# Fitting an antibody to a bacterial S23 ribosomal protein

The surface this antibody Fv covers on its target, a bacterial S23 ribosomal protein, spans an N-terminal loop, the helical stretch that follows, and a positively charged face of the C-terminal helix.

Target sequence: MVLVKNWTDLNAWQKAHQLVIHIYKITKTYPKDELYALISQMRRASVSVAANITEGFHRETKKDRLHFYTMALTSLEEVKYYLILSKDLEYLDIKKAREIYSLTNEVGKLLRRWIQSQK

Starting antibody: VH: QVQLVQSGAEVKKPGASVKVSCKASGYTFTDYDMHWVRQAPGQGLEWMGYIDPGTGSTKYAQNFQDRVTMTRDTSISTAYMELSRLRSDDTAVYYCARLLDNYTRATFFAYWGQGTTVTVSS VL: DIVMSQSPSSLSASVGDRVTITCKSSQSILNSLNKSNYLAWYQQKPGKSPKLLIYWASILQSGVPDRFSGSGSGTDFTLTISSLQPEDFATYYCQQSYSGVTFGQGTKLEIK

Predicted starting complex, target first:
Amino acid sequence: MVLVKNWTDLNAWQKAHQLVIHIYKITKTYPKDELYALISQMRRASVSVAANITEGFHRETKKDRLHFYTMALTSLEEVKYYLILSKDLEYLDIKKAREIYSLTNEVGKLLRRWIQSQK
Amino acid sequence: QVQLVQSGAEVKKPGASVKVSCKASGYTFTDYDMHWVRQAPGQGLEWMGYIDPGTGSTKYAQNFQDRVTMTRDTSISTAYMELSRLRSDDTAVYYCARLLDNYTRATFFAYWGQGTTVTVSS
Amino acid sequence: DIVMSQSPSSLSASVGDRVTITCKSSQSILNSLNKSNYLAWYQQKPGKSPKLLIYWASILQSGVPDRFSGSGSGTDFTLTISSLQPEDFATYYCQQSYSGVTFGQGTKLEIK
Repeated sequence: MVLVKNWTDLNAWQKAHQLVIHIYKITKTYPKDELYALISQMRRASVSVAANITEGFHRETKKDRLHFYTMALTSLEEVKYYLILSKDLEYLDIKKAREIYSLTNEVGKLLRRWIQSQK
Repeated sequence: QVQLVQSGAEVKKPGASVKVSCKASGYTFTDYDMHWVRQAPGQGLEWMGYIDPGTGSTKYAQNFQDRVTMTRDTSISTAYMELSRLRSDDTAVYYCARLLDNYTRATFFAYWGQGTTVTVSS
Repeated sequence: DIVMSQSPSSLSASVGDRVTITCKSSQSILNSLNKSNYLAWYQQKPGKSPKLLIYWASILQSGVPDRFSGSGSGTDFTLTISSLQPEDFATYYCQQSYSGVTFGQGTKLEIK
């Protein structure tokens, strides 16, 4: 019923984009020897969340759209793991880790709301 | 048929608190944020904040940050707004409101409670 | 905060008149990437709660008569009633949600 003109009007996308920015910001402080390891992995996974929402938005069939949204949810779980790992390696303090983890939960919630509206 | 039914009118003295309830029906209560908007007599509309009923998380307008508390009871699909340290300029009709959708960035208030008149007088 | 300024503050018109109400925002409420305007219009009759008329600046809410229309983009928005009816006596509010939530001060429409 409610019109959505573009994926940039989805709150799931907006929150995913905010997550990406947070991941890039916090990984700037990680050890340099992680640049092509944990830093690269975290940034790639976080970008994949937003990118898969974007890709799914324009798919023609419900099955194709769900496939991309599922990949976004899967990438989100990967980011959650990297946050836990970052905390356990002491690259990220527990307060910041909890804050960003809460943001990942918000992204998941909003994406599931969007998927439900498309059924 | 989305419905928001609010508690009855209140008369309070300055310094007191008031707690307004908003019972939701016709939709899954935890799927939509619940907003609160007030209107002083003869005045326009003022947004106060919202609660996510699924998590209990809140966001308050700056003007109300230190005096407002929003809660909910998901077992009875009811949201609450409590305003403390009441002043005479808190006299207003208080509305709960739900958004048109739960998946866009926009805040469009499609469903409103009937309003609760709160009068603060000496 | 984004300030929403309505004009006129009040007006009187006759049944059948074409009425326009304007709303200006202190900064753009347009998503420039897709041209979406984060603007709504509400009608409020005395003693009643507000009623959503228009969202996304120009989309008519279900159940709202088609004599109501919205237009504008960026910072300048207009609500039009093409042929005023007696039941249109009300106060009208614009509202943005691009950044935070703010309402215009309202326009009181009186029917002669």

Every structure and binding outcome here comes from computation, with nothing measured. Antibody residues are marked heavy or light, and numbering runs sequentially along each chain.

## Heavy N102P and Y103F

Is there any binding benefit from heavy N102P with Y103F? None: the pair is a large predicted liability. In the parent sequence, the best design so far, both residues hydrogen-bond through their backbones to target N11. Heavy Y103 also bonds to the backbone of target V2 and rests against V4, W114 and S117.

The variant cannot be placed reliably, so its contacts are unknown. Proline restricts the backbone and phenylalanine lacks the hydroxyl, and either could matter.

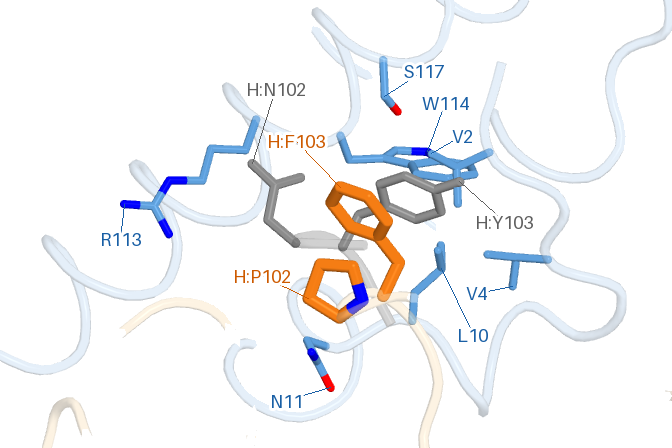
Heavy N102P and Y103F near target V2, N11, R113 and W114, with old side chains gray, new ones orange and target residues blue. Only one of the repeated predictions is pictured each time, with dashes for its possible hydrogen bonds; some don't hold up in repeat predictions, and the text doesn't count them.

## Heavy D101I, N102Q and Y103Q

Do heavy D101I, N102Q and Y103Q improve binding, or are they a liability? They are predicted to be a serious liability. The original residues lie against target V2, V4, R113, W114 and S117, while the variant has no dependable modelled position. Losing the aromatic ring may be costly, but the swaps cannot be separated.

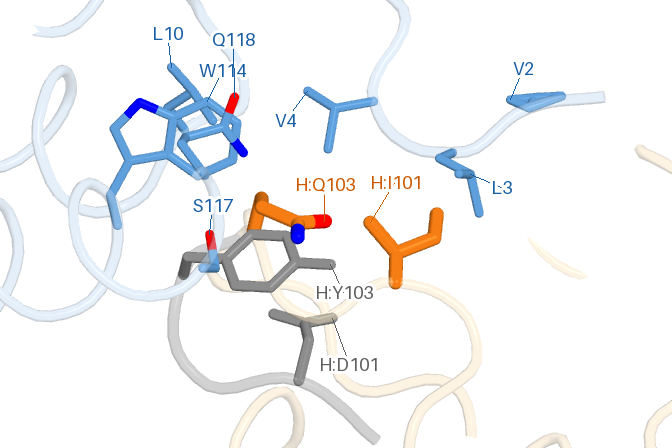
Heavy D101I and Y103Q near target V2, L3, V4 and W114.

## Heavy D31M, T55D and R105P

Do heavy D31M, T55D and R105P make the association less stable? No, the modelled association becomes more stable, and all three enter the parent sequence.

Heavy M31 keeps the backbone hydrogen bond to target R113 and adds packing against R113 and Q116, as a long, flexible side chain can. Heavy 55 makes no lasting contact before or after. Heavy P105 still touches target N11 and Q14 but gives up arginine's hydrogen bonds to T8, D9 and Q14. Elsewhere, light N31 loses its bonds to the target, and a close approach of like charges between heavy D52 and target E106 disappears. This design alone cannot credit any one swap.

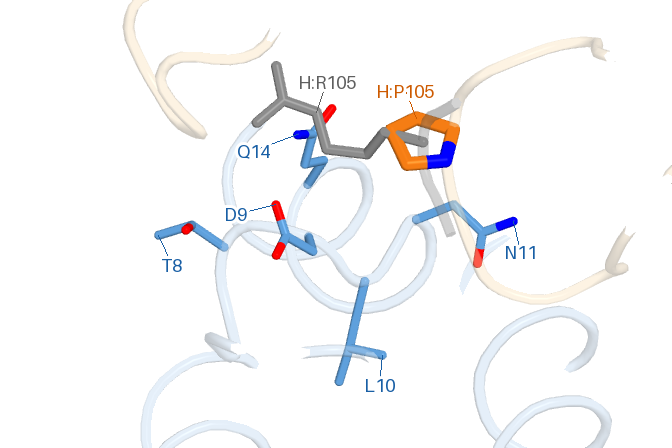
Heavy R105P beside target T8, D9, N11 and Q14.

## Heavy M31D and S57D

What do heavy M31D and S57D do to affinity? They reduce it in the prediction. Aspartate at heavy 31 retains the backbone bond to target R113 but loses methionine's packing against R113 and Q116. Heavy 57 has no steady contact either way, so the lost packing is the likelier cause, although the added negative charge could contribute.

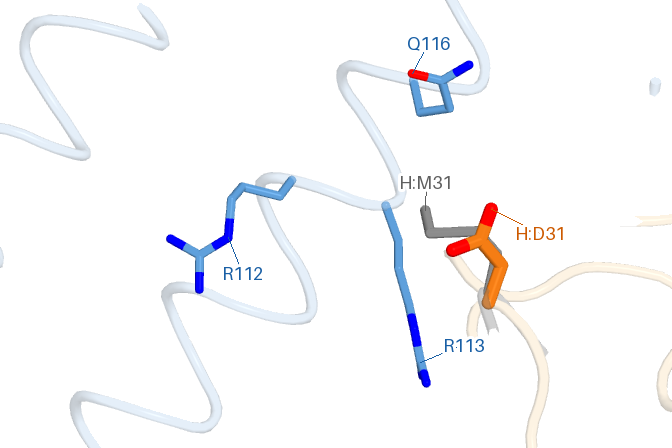
Heavy M31D beside target R112, R113 and Q116.

## Light L33S

What is the verdict on light L33S? It is detrimental to predicted binding. Leucine grazes target T8 and W13, whereas serine brushes only T8. These contacts are faint, but they suggest that a larger nonpolar side chain suits the surface by the tryptophan.

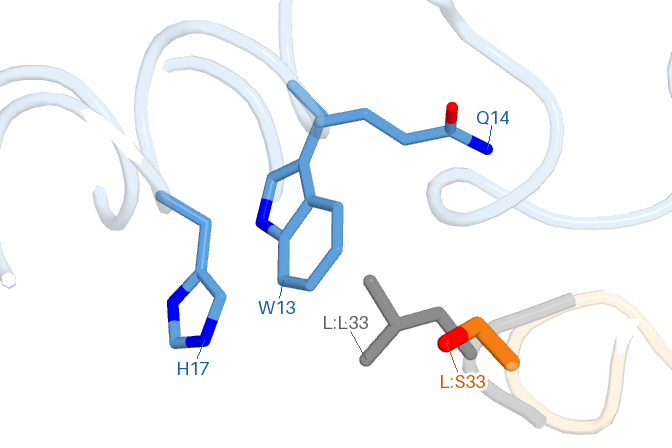
Light L33S near target W13, Q14 and H17.

## Light S36R

Would you keep light S36R or drop it? Keep it: predicted binding improves, and it joins the parent sequence. Serine hardly reaches target D9, while arginine lies against it and forms a salt bridge. Length and positive charge together probably explain the gain. Nearby, light N34 gains a hydrogen bond to target D9, and light L33 settles against target W13.

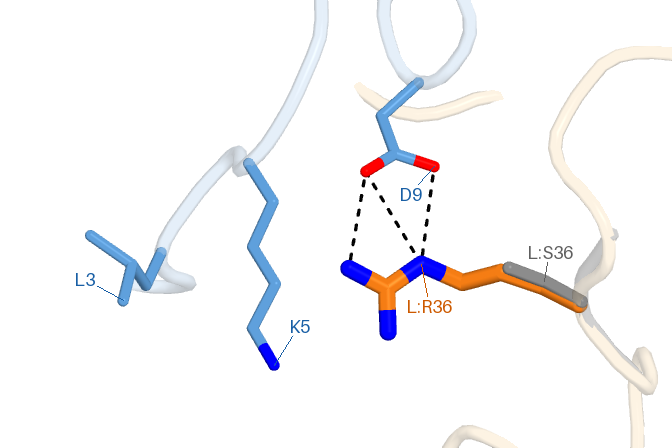
Light S36R beside target L3, K5 and D9.

## Heavy D52N, L100D and D101P

Does any binding benefit come from heavy D52N, L100D and D101P? None: the computed result is far worse. In the parent sequence, heavy D52 forms salt bridges with target K109 and R113, and heavy L100 and D101 touch target V2. No trustworthy arrangement emerges for the variant. Neutralizing the acid, replacing a hydrophobic residue with a charge and stiffening the loop are all possible causes.

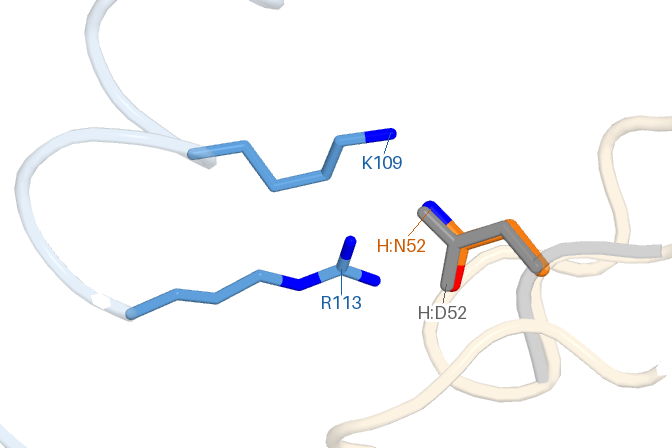
Heavy D52N, laid onto the earlier design's pose, near target K109 and R113.

## Light R36Y

Does light R36Y improve binding, or is it a liability? It is a major predicted liability. Tyrosine still rests against target D9 but cannot form the salt bridge, and light N34 loses both its hydrogen bond and its packing with D9. Bulk is apparently no substitute for charge here.

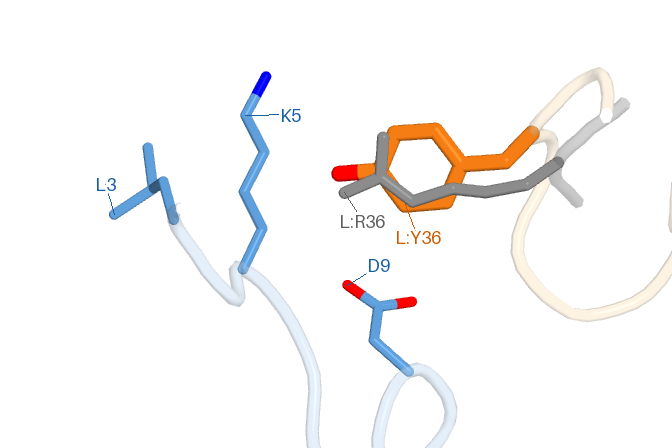
Light R36Y beside target L3, K5 and D9.

## Heavy D52Q with light R36W and Y38S

Does heavy D52Q with light R36W and Y38S make the association less stable? Yes, much less stable in the model. Heavy Q52 offers a hydrogen bond to target K109 in place of salt bridges to K109 and R113. Light W36 leaves target D9 for L3 and K5, and light S38 loses tyrosine's faint touch on target Q14. Losing charge pairs on both chains is a plausible explanation.

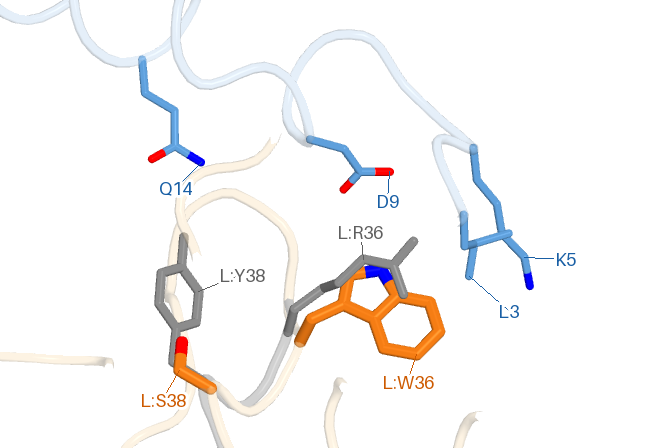
Light R36W and Y38S near target L3, K5, D9 and Q14.

## Heavy P105R

What does heavy P105R do to affinity? It lowers the predicted affinity. Proline sits against target N11 and Q14. The restored arginine touches only N11, without recovering the hydrogen bonds it has in the starting antibody, and new packing of light W56 against target V2 and D9 does not compensate. A compact residue seems to fit better here.

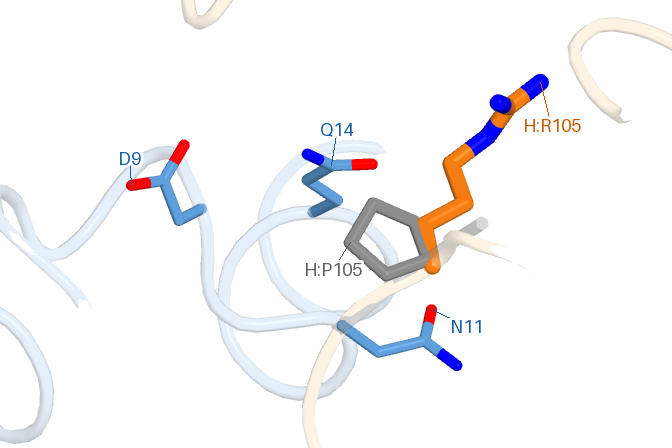
Heavy P105R beside target D9, N11 and Q14.

## Heavy D33E and D101N

What is the verdict on heavy D33E with D101N? The pair benefits predicted binding, and both swaps pass into the parent sequence.

Heavy E33 loses aspartate's salt bridge to target R113, and heavy 101 shifts from target V2 to L3, as several other contacts with V2 fall away. Meanwhile, heavy D55 gains a salt bridge to target K109, heavy D52 packs against that lysine, and the backbone of heavy T30 bonds to target R113. The gain may come from this wider resettling, and neither swap can take the credit alone.

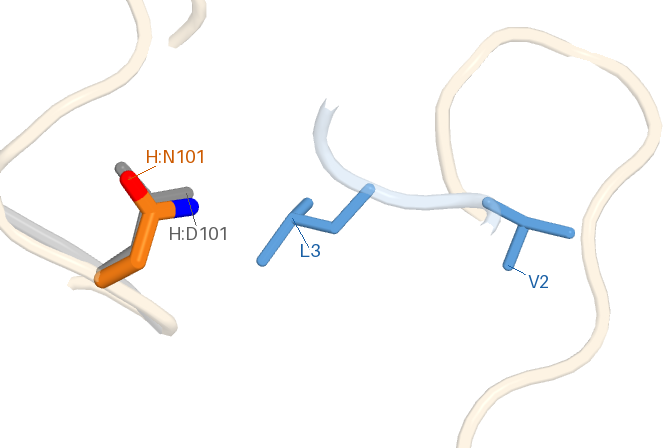
Heavy D101N beside target V2 and L3.

## Light R36A

Would you keep light R36A or drop it? Drop it: predicted binding suffers badly. Despite lying near the positive target K5, arginine pairs with target D9 and hydrogen-bonds to the backbone of V2. Alanine reaches none of them. The bonds from light N34 to target D9 and from light W56 to target L3 also vanish, suggesting that arginine helps hold its neighbours in place.

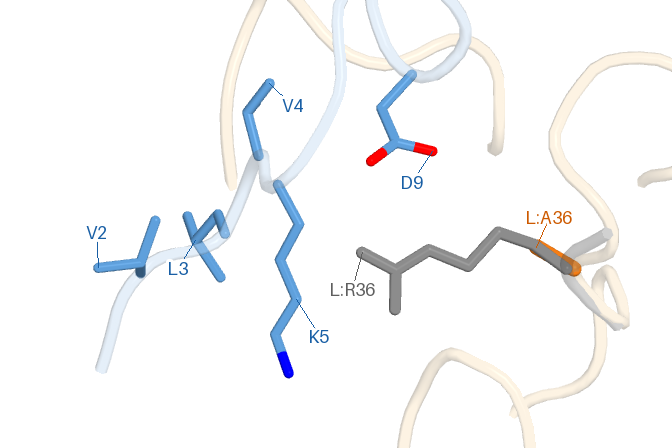
Light R36A near target V2, L3, K5 and D9.

## Heavy P105A

Is there any binding benefit from heavy P105A? No benefit and no harm are predicted, so proline stays. Alanine preserves the packing against target N11 and Q14 and adds a backbone hydrogen bond with D9. Given arginine's result, small size probably matters more than proline's ring.

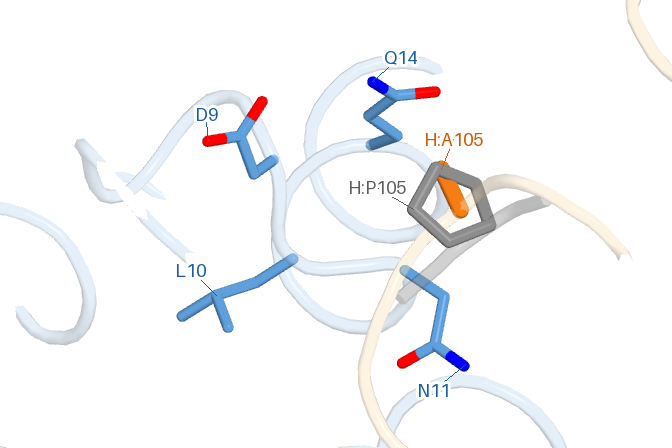
Heavy P105A beside target D9, L10, N11 and Q14.

## Heavy L100R and N102Q with light L33I

Do heavy L100R and N102Q with light L33I improve binding, or are they a liability? They are a predicted liability. Heavy R100 loses leucine's contact with target L3, and heavy Q102 keeps the backbone bond to target N11 but leaves R113. Light I33 touches target T8 and W13, where leucine covers W13, Q14 and H17. Neighbouring contacts are both gained and lost, so the blame cannot be assigned to one swap.

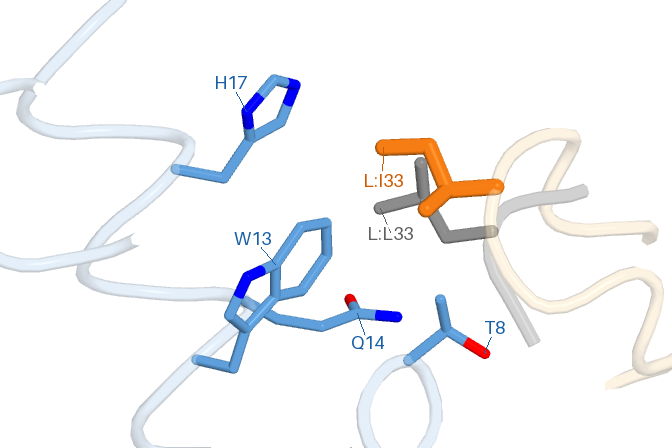
Light L33I near target T8, W13, Q14 and H17.

## Heavy T104S with light N34S and Y38T

Does heavy T104S with light N34S and Y38T make the association less stable? Yes, the modelled association weakens. Heavy S104 loses threonine's packing against target L3 and its backbone bond to N11. Light S34 only skims target T8, D9 and Q14, without asparagine's bond to D9, and light T38 no longer brushes target Q14. The smaller side chains probably loosen the fit, even though light N31 gains a bond to target Q14.

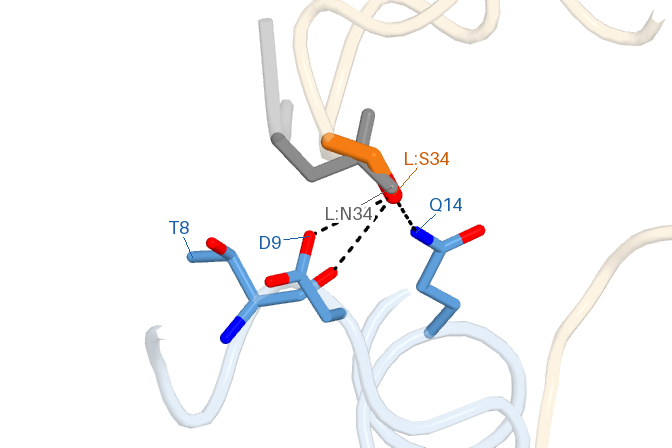
Light N34S near target T8, D9 and Q14.

## The resulting antibody

The best design overall carries heavy D31M, D33E, T55D, D101N and R105P with light S36R. Its predicted binding is far better than the starting antibody's, and its interface is modelled with confidence.

Final sequence: VH: QVQLVQSGAEVKKPGASVKVSCKASGYTFTMYEMHWVRQAPGQGLEWMGYIDPGDGSTKYAQNFQDRVTMTRDTSISTAYMELSRLRSDDTAVYYCARLLNNYTPATFFAYWGQGTTVTVSS VL: DIVMSQSPSSLSASVGDRVTITCKSSQSILNSLNKRNYLAWYQQKPGKSPKLLIYWASILQSGVPDRFSGSGSGTDFTLTISSLQPEDFATYYCQQSYSGVTFGQGTKLEIK

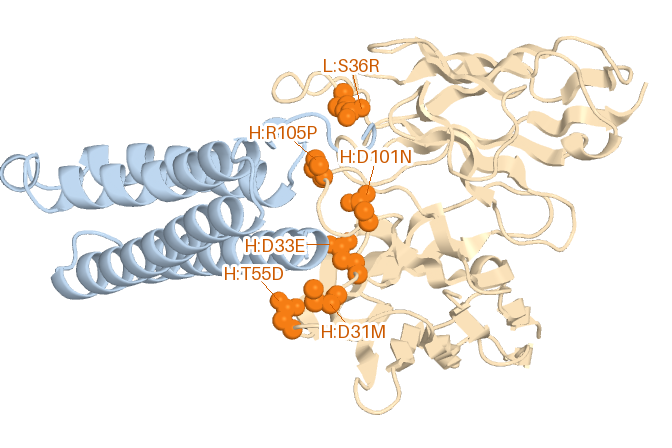
The whole final complex, with the target pale blue, the antibody pale orange and side chains that differ from the start as orange spheres.

## What this target wants from a binder

The predictions most clearly favor arginine at light 36, pairing with target D9 while light N34 hydrogen-bonds alongside. Single swaps also support a compact proline or alanine at heavy 105, against target N11 and Q14, and leucine at light 33, near target W13.

Combined swaps give less certain support to acids at heavy 52 and 55 by target K109, methionine at heavy 31 against target R113 and Q116, and leucine at heavy 100 against target L3. They also favor preserving heavy N102, Y103 and T104, whose backbones bond to target N11 while the tyrosine lies against target L3, V4, W114 and S117.

The predictions argue against small or aromatic residues at light 36, serine at light 33 and arginine at heavy 105. Be wary, too, of replacing heavy D52 or Y103, since every combination that does so is predicted to bind far worse.